# Nanobody mutations against a DUF192 domain-containing protein

The target, a DUF192 domain-containing protein from Hyphomicrobiales: MLLLLMTVISSGNPVFANADEVRILTKGGEHVFRTTVADTDDRRARGLMFRRSMAADDSMLFDFRSEQPVFFWMKNTFVPLDMIFVKSDGAIAHIHHDAVPQSETIIPSGQPVRYVLEVVAGTARRLGLVTGDRIVHPVIKP

The starting nanobody, numbered sequentially rather than by an antibody scheme: EVQLVESGGGVVQPGGSLRLSCVASRIGFIIYHDAWYRQTPGNQRDWLATITLFGTTYYADSVKGRFTVSRDNAKNTVYLQMNSLRPEDTALYYCRDTLNFYWGQGTLVTVSS

The two are predicted to dock like this:
Amino acid sequence: MLLLLMTVISSGNPVFANADEVRILTKGGEHVFRTTVADTDDRRARGLMFRRSMAADDSMLFDFRSEQPVFFWMKNTFVPLDMIFVKSDGAIAHIHHDAVPQSETIIPSGQPVRYVLEVVAGTARRLGLVTGDRIVHPVIKP
Amino acid sequence: EVQLVESGGGVVQPGGSLRLSCVASRIGFIIYHDAWYRQTPGNQRDWLATITLFGTTYYADSVKGRFTVSRDNAKNTVYLQMNSLRPEDTALYYCRDTLNFYWGQGTLVTVSS
């Protein structure tokens, strides 16, 4: 029955299953985070502002819809964050560690990128993330 | 509260040139990092070019070599010089403050013979 081959896709999934999760693929393994996608101007501008706390497996995935230089800050942002800058194909291009809460210092992507993944500060070091590691989510098309 | 204001759009023949300007509507507001986008009906806004406060520039492949972004900090103005215009460049053109996410209302560029 050809429909039974499709059951492999639906039988549970070590690969990404839904838009509420993002996966980070490293040499040390696959790491799953809950995520909210910010793909409008208002959502990107607000980001994680005013959040009083953030769980270690929470994240926000910013989608700028095309590769372009992006600029971030920690204005009105109380949770310290790592900012992971990601190319359109899902490859990590640059990591800004330990962004300082409430700082208005501008953090550039350094090169054109399409996505930014924000996670709790220290996460990138804890997972050993490096340039070239990959981010997987339905909005990211390798 | 702050608005960016684009100007310089108009009708031009293929192969022609236009220069767009972007200024802030509020006195005392400094345009920091600025980007140009364009939009055709039914489509999302496409990024074209960015210029930083310090003059570093970035271009989308679709316009590289034809468009030049520049700034005059004494006038608090950002420019987009568009050369070798094609009918495909017909769009509503926006400037945007990349830090505060302010948009202008856009200026229409029509390239037709």
């Amino acid at each position: 029955m050809l429909l039974l081959l499709m059951t492999v896709i639906s039988s549970g999934n070590p690969v990404f299953a839904n838009a509420d999760e993002v996966r980070i693929l490293t040499k040390g393994g696959e790491h799953v985070f809950r995520t909210t996608v910010a793909d409008t101007d208002d959502r990107r501008a607000r980001g994680l502002m005013f959040r009083r706390s953030m769980a270690a497996d929470d994240s926000m995935l910013f989608d700028f819809r095309s590769e372009q230089p992006v600029f971030f800050w920690m204005k009105n942002t109380f949770v310290p964050l790592d900012m992971i800058f990601v190319k359109s194909d899902g490859a990590i291009a640059h990591i800004h560690h330990d962004a300082v809460p409430q700082s208005e210092t501008i953090i550039p992507s350094g090169q054109p990128v399409r996505y930014v993944l924000e996670v709790v500060a220290g996460t990138a070091r804890r997972l050993g993330l490096v340039t070239g590691d990959r981010i997987v989510h339905p909005v990211i098309k390798p | 509260e702050v608005q960016l204001v684009e100007s310089g759009g108009g009708v031009v023949q293929p192969g022609g040139s236009l220069r767009l300007s972007c200024v802030a509507s509020r006195i005392g507001f400094i345009i920091y990092h600025d980007a140009w986008y364009r939009q055709t009906p039914g489509n999302q806004r496409d990024w074209l070019a960015t210029i930083t406060l310090f003059g570093t520039t970035y271009y989308a492949d679709s316009v590289k070599g034809r468009f030049t972004v520049s700034r005059d900090n004494a006038k608090n103005t950002v420019y987009l010089q568009m050369n070798s215009l094609r009918p495909e460049d017909t769009a509503l053109y926006y400037c945007r403050d990349t830090l505060n996410f302010y948009w202008g209302q856009g200026t229409l560029v029509t390239v037709s013979s």

All structures and binding effects here are computed estimates that have not been tested by experiment.

## CDR2, CDR3 and the target loop around Pro69

The first candidate is Tyr58Pro + Phe101Asp. Binder Tyr58, in CDR2, rests on target Pro69 and Pro112, while Phe101, in CDR3, has no steady partner. The pair is predicted to diminish binding relative to the starting design, which remains the reference. No reliable pose emerges, so the loss of aromatic packing is only one possible cause.

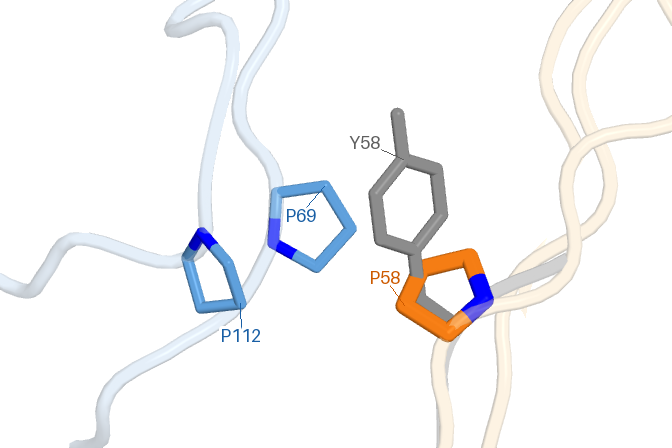
Tyr58Pro laid onto the earlier pose, with the old side chain gray, the new one orange, and target Pro69 and Pro112 blue. Each close-up shows one of several predicted models, with close polar atoms joined by dashes; only those that persist from model to model count as bonds in the text.

Thr50Ser + Tyr58Ala shortens two CDR2 side chains that both touch target Pro69, the tyrosine also reaching Pro112. This candidate is predicted to bind more weakly and is dropped. Its placement is uncertain, but the smaller residues plausibly cover less of the prolines' nonpolar rings.

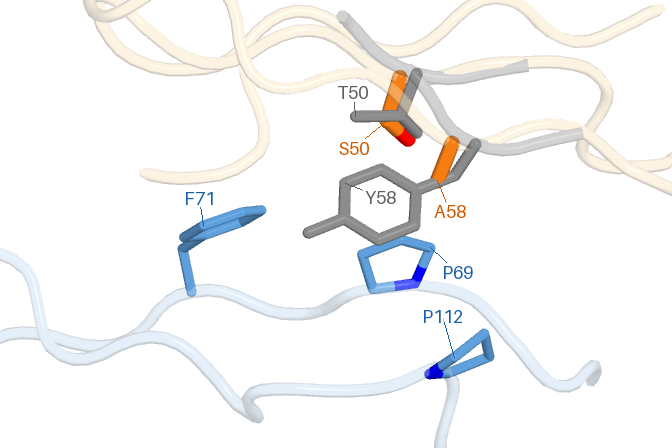
Thr50Ser + Tyr58Ala beside target Pro69, Phe71 and Pro112.

Thr98Gln lengthens a CDR3 residue lying against target Phe71. The modelled interface improves, and this becomes the reference. Gln98 keeps that contact and adds a hydrogen bond to the backbone of target Pro69, so its longer reach probably explains the gain. Binder Thr50 and Thr52 also meet Phe71 and binder His33 meets target Ile106, although some framework packing is lost.

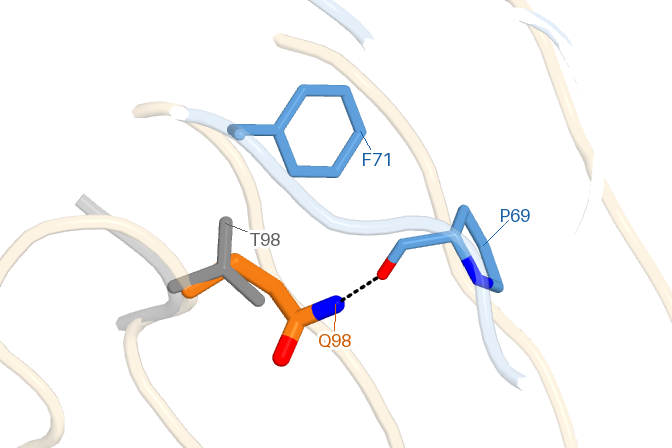
Thr98Gln with target Pro69 and Phe71.

Next comes His33Pro + Tyr58Trp. His33, in CDR1, touches target Phe71 and Ile106, and Tyr58 now touches only Pro69. The pair is predicted to stabilize the complex greatly, and both mutations are carried forward. Trp58 spans target Pro69 and Pro112, Pro33 makes no lasting contact, and binder Phe101 leaves target Phe64. The broader indole may suit the two prolines, but its effect cannot be separated from that of Pro33.

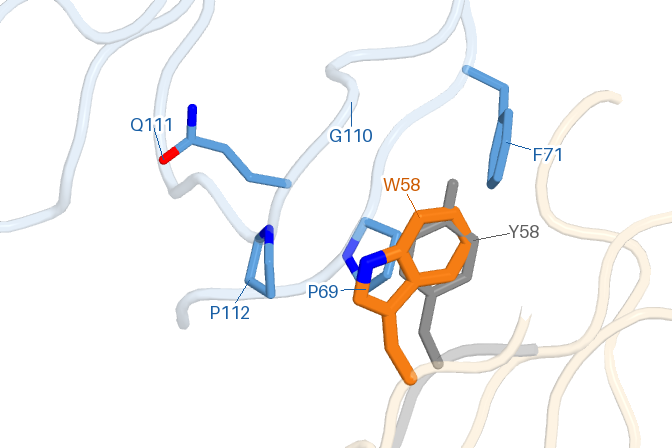
Tyr58Trp among target Pro69, Phe71, Gly110, Gln111 and Pro112.

## Around target Phe71, Trp73 and the helix

Asn100Tyr enlarges a CDR3 residue that only grazes target Trp73. Binding is predicted to diminish, so Asn100 stays. The tyrosine lies against Trp73 and hydrogen-bonds to target Lys75, and binder Phe101 regains target Phe64. These added contacts do not explain the decline.

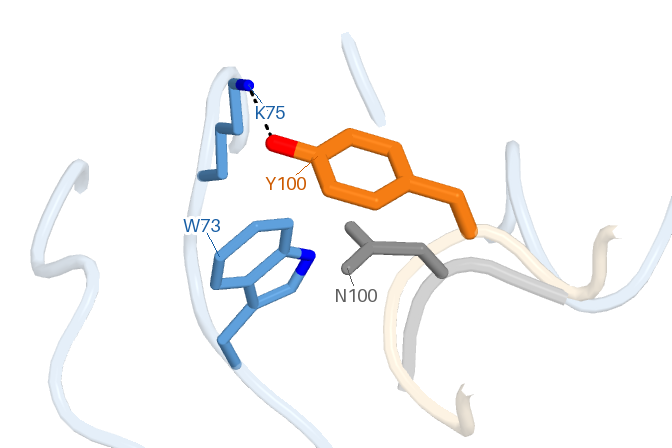
Asn100Tyr near target Trp73 and Lys75.

In Thr50Ile + Gln98Gly, both original residues contact target Pro69 and Phe71, with Gln98 supplying the backbone hydrogen bond. The modelled interface deteriorates sharply, and the reference stands. The binder cannot be placed with confidence. Glycine has no side chain to make that bond and may loosen CDR3, though crowding by isoleucine could also contribute.

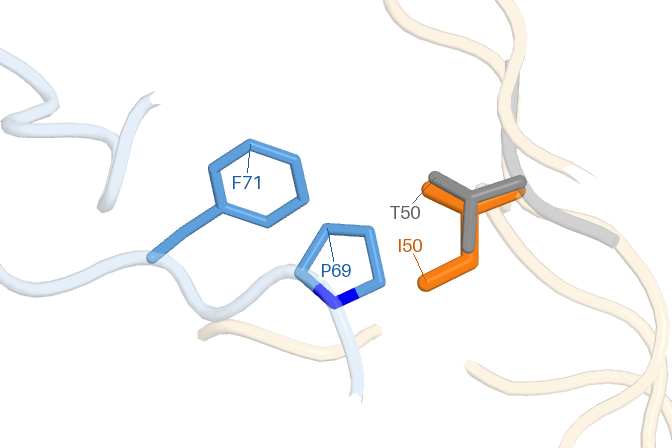
Thr50Ile beside target Pro69 and Phe71.

Thr50Val + Phe101Tyr removes one hydroxyl and adds another. Thr50 sits on target Pro69 and Phe71, while Phe101 now lies along the target helix at Asp41, Arg44 and Ala45. The candidate is predicted to bind more weakly and is set aside. Both new residues keep those partners, but binder Trp58 trades target Pro112 for Phe71, which may be a less favorable arrangement.

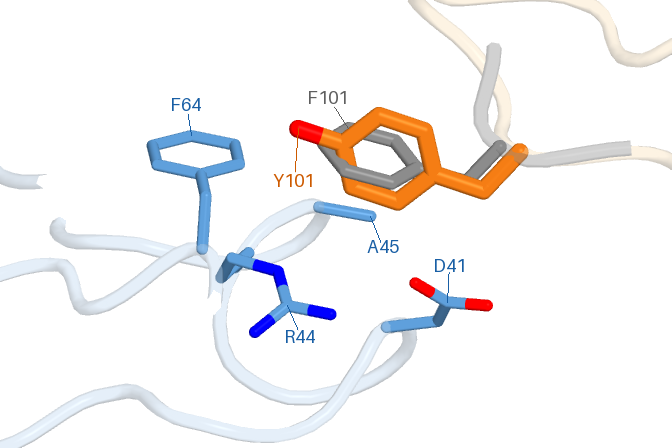
Phe101Tyr with target Asp41, Arg44, Ala45 and Phe64.

Gln98Leu + Asn100Ile replaces two CDR3 amides with hydrocarbons. Gln98 bonds to the target's Pro69 backbone and touches Phe71, and Asn100 brushes Trp73. A large destabilization of the complex is predicted, and neither mutation is kept. Leu98 still touches Phe71, joined by binder Pro33 and Trp58, while Ile100 finds no stable partner. Extra nonpolar contact apparently does not make up for the hydrogen bond.

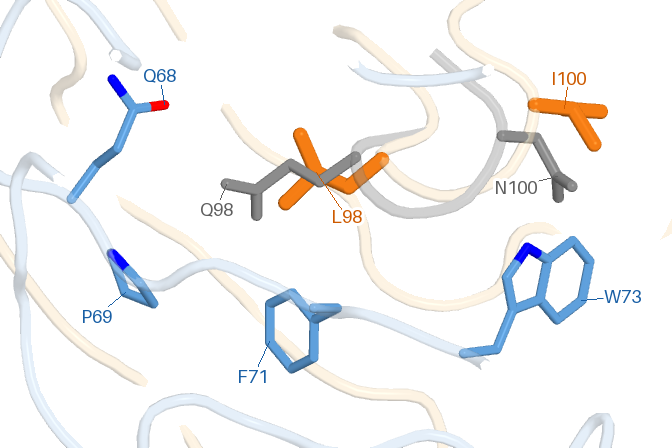
Gln98Leu + Asn100Ile with target Gln68, Pro69, Phe71 and Trp73.

Phe101Met puts a flexible chain in place of the ring resting on target Asp41, Arg44 and Ala45. The mutation is predicted to diminish binding and is discarded. Methionine retains Arg44 and Ala45 but loses Asp41, suggesting that a flat ring covers this helix better.

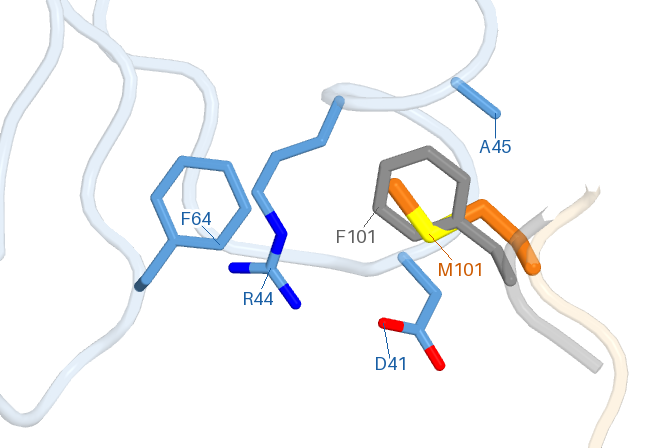
Phe101Met beside target Asp41, Arg44, Ala45 and Phe64.

Trp58Phe + Arg96Lys makes two conservative swaps. Trp58 covers target Pro69 and Pro112, and Arg96, in CDR3, forms a salt bridge with target Asp41 close to the like-charged Arg44. The modelled interface deteriorates, leaving the reference unchanged. Both proline contacts and the salt bridge survive, and binder Gln44 gains a hydrogen bond to target Arg65. The contacts give no clear cause, though a smaller ring or lysine's different bonding geometry might matter.

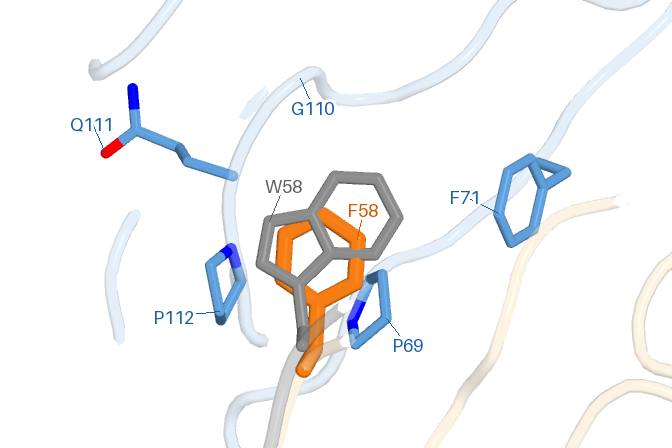
Trp58Phe among target Pro69, Phe71, Gly110, Gln111 and Pro112.

Thr50Asp introduces a charge where the binder meets target Pro69 and Phe71. This candidate is predicted to bind far more weakly, so Thr50 stays. There is no dependable pose to inspect, but burying a carboxylate against two nonpolar rings is probably costly.

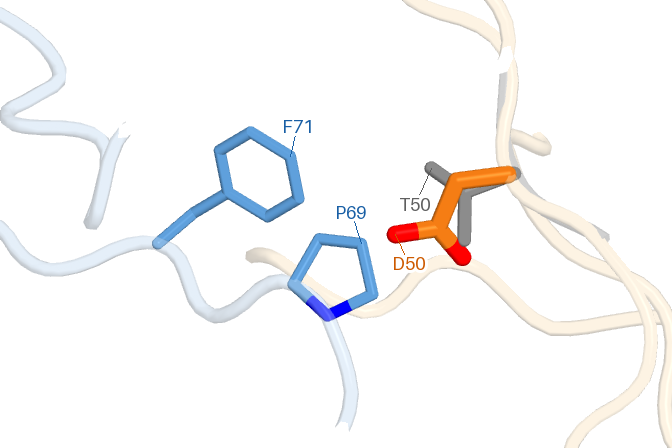
Thr50Asp laid onto the earlier pose beside target Pro69 and Phe71.

## The binder loops and the helix at target Asp41

Arg96Ile removes the binder charge paired with target Asp41. It is predicted to destabilize the complex severely and is not retained. Ile96 has no steady contact, and binder Gln98 loses its bond to the target backbone, although Phe101 picks up target Phe64. The salt bridge may therefore help position CDR3 as well as attract the target.

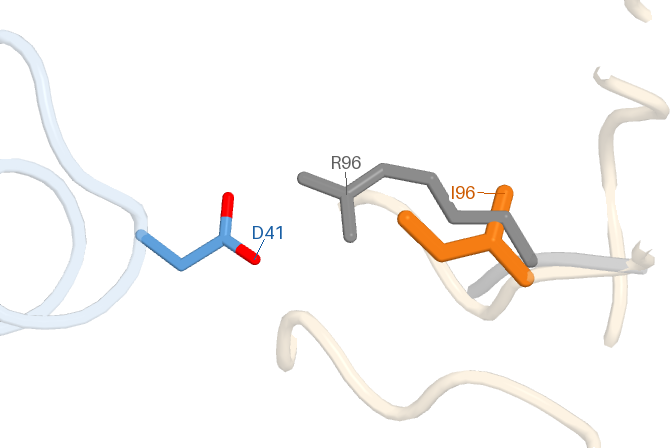
Arg96Ile with target Asp41.

Leu99Ile + Phe101Ser alters two CDR3 contacts: Leu99 nestles among target Phe71, Phe72, Trp73 and Ile106, and Phe101 covers the helix. Predicted binding diminishes greatly, and the reference holds. Ile99 loses Phe72 and Ser101 merely skims target Ala45, while binder Gln44 bonds to target Arg65. Reduced packing at either site could be responsible.

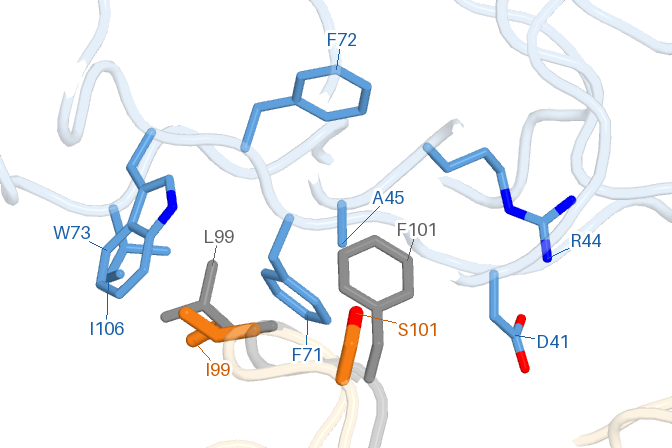
Leu99Ile + Phe101Ser with target Asp41, Arg44, Ala45, Phe71, Phe72, Trp73 and Ile106.

Arg96Val + Phe101Tyr changes both the salt bridge to target Asp41 and the ring on the helix. The modelled interface deteriorates markedly, and the pair is dropped. Tyr101 keeps the helix contacts and adds target Phe64, and binder Asn100 settles on target Trp73. However, Val96 has no lasting partner and the Gln98 hydrogen bond disappears. The resemblance to Arg96Ile points to the missing arginine.

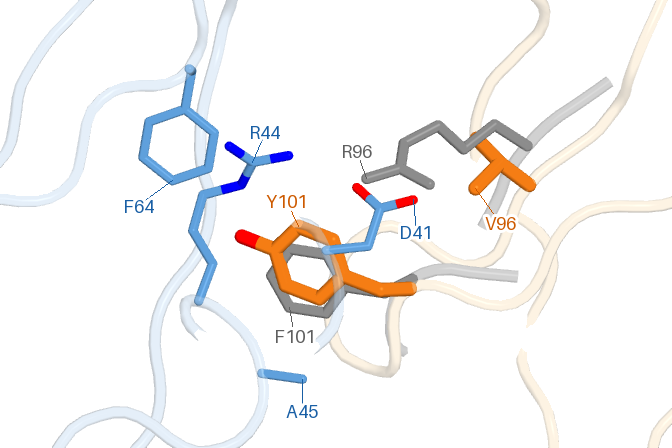
Arg96Val + Phe101Tyr near target Asp41, Arg44, Ala45 and Phe64.

Tyr32Arg + Phe101Tyr combines a CDR1 position that currently lacks steady target contact with the ring on target Asp41, Arg44 and Ala45. The pair is predicted to boost binding and becomes the reference. Arg32 also has no regular partner, and Tyr101 touches the same helix residues, so the contacts leave the gain unexplained. Neither mutation is tried alone, and neither can take sole credit.

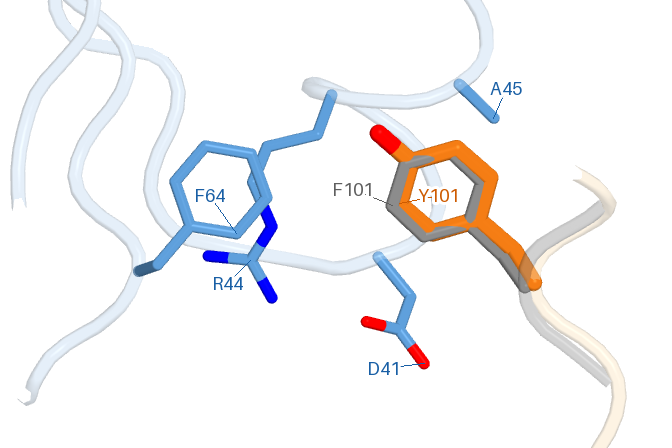
Phe101Tyr alongside target Asp41, Arg44, Ala45 and Phe64.

Arg96Trp + Tyr101Leu replaces the charged partner of target Asp41 with an indole, and the ring on the helix with a branched chain. The candidate is predicted to bind much more weakly and is set aside. Its pose is unresolved, but losing both charge pairing and aromatic coverage plausibly leaves the helix poorly engaged.

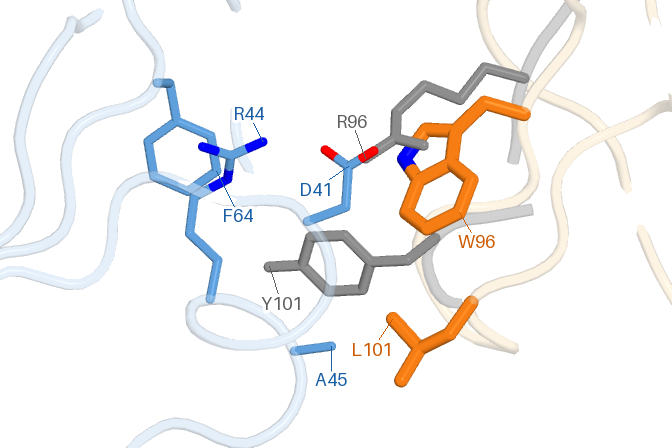
Arg96Trp + Tyr101Leu with target Asp41, Arg44, Ala45 and Phe64.

Arg96Ala + Leu99Pro truncates the arginine paired with target Asp41 and stiffens the position touching target Phe71, Phe72, Trp73 and Ile106. Predicted binding is essentially unchanged, so the reference stays. Pro99 keeps those partners, Ala96 has no steady contact, and the binder shifts. Its hydrogen bonds from Tyr37 and Gln98 are lost, as is Tyr101's contact with Asp41. Framework Arg45 now forms the salt bridge to Asp41, and binder Gln44 engages target Thr40 and the Asp39 backbone, which may compensate.

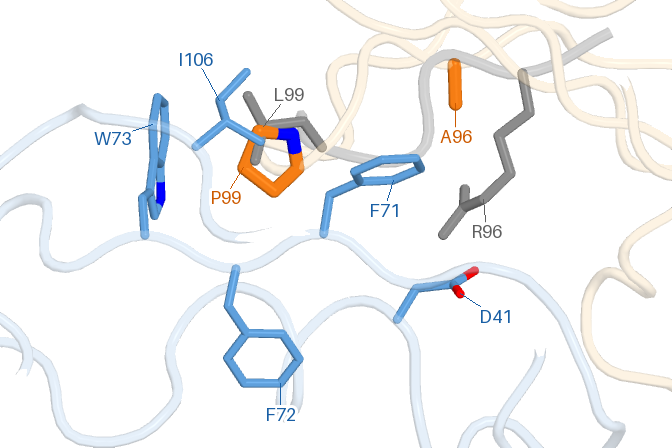
Arg96Ala + Leu99Pro with target Asp41, Phe71, Phe72, Trp73 and Ile106.

## The whole interface

The best design carries Tyr32Arg + His33Pro + Tyr58Trp + Thr98Gln + Phe101Tyr. It has a confidently modelled interface and is predicted to bind far more tightly than the starting nanobody.

Its sequence: EVQLVESGGGVVQPGGSLRLSCVASRIGFIIRPDAWYRQTPGNQRDWLATITLFGTTWYADSVKGRFTVSRDNAKNTVYLQMNSLRPEDTALYYCRDQLNYYWGQGTLVTVSS

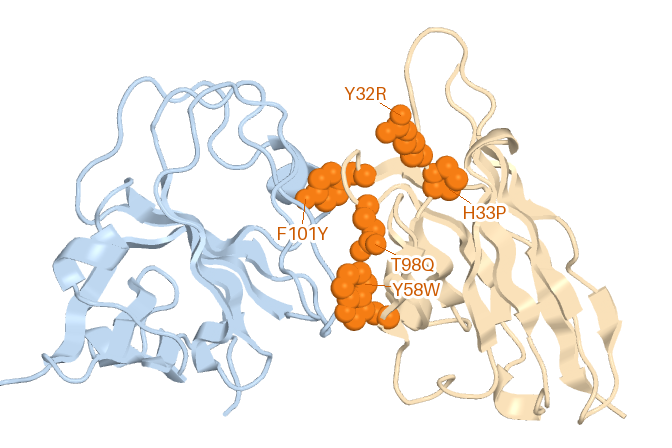
The final complex, with the target pale blue, the binder pale orange and the mutated side chains as orange spheres.

Along the target's loops, the predictions favor a broad aromatic ring at binder position 58 across Pro69 and Pro112, and a small, uncharged threonine at 50 against Pro69 and Phe71. They favor glutamine at 98, which reaches the Pro69 backbone, and a nonpolar residue such as leucine at 99 among Phe71, Phe72, Trp73 and Ile106. Binder Tyr37, Trp47, Thr52 and Trp103 add contacts but are never varied.

At the helix, the predictions favor an aromatic ring at binder position 101 and a positive partner for target Asp41, normally Arg96. The only candidate to lose that arginine without a predicted penalty supplies another from the framework. The models argue against leaving Asp41 unpaired, placing an acid at 50, shrinking 58, removing the amide at 98 or removing the ring at 101, though the evidence against shrinking 58 rests on paired mutations. As Asn100Tyr shows, more contacts alone need not mean tighter predicted binding.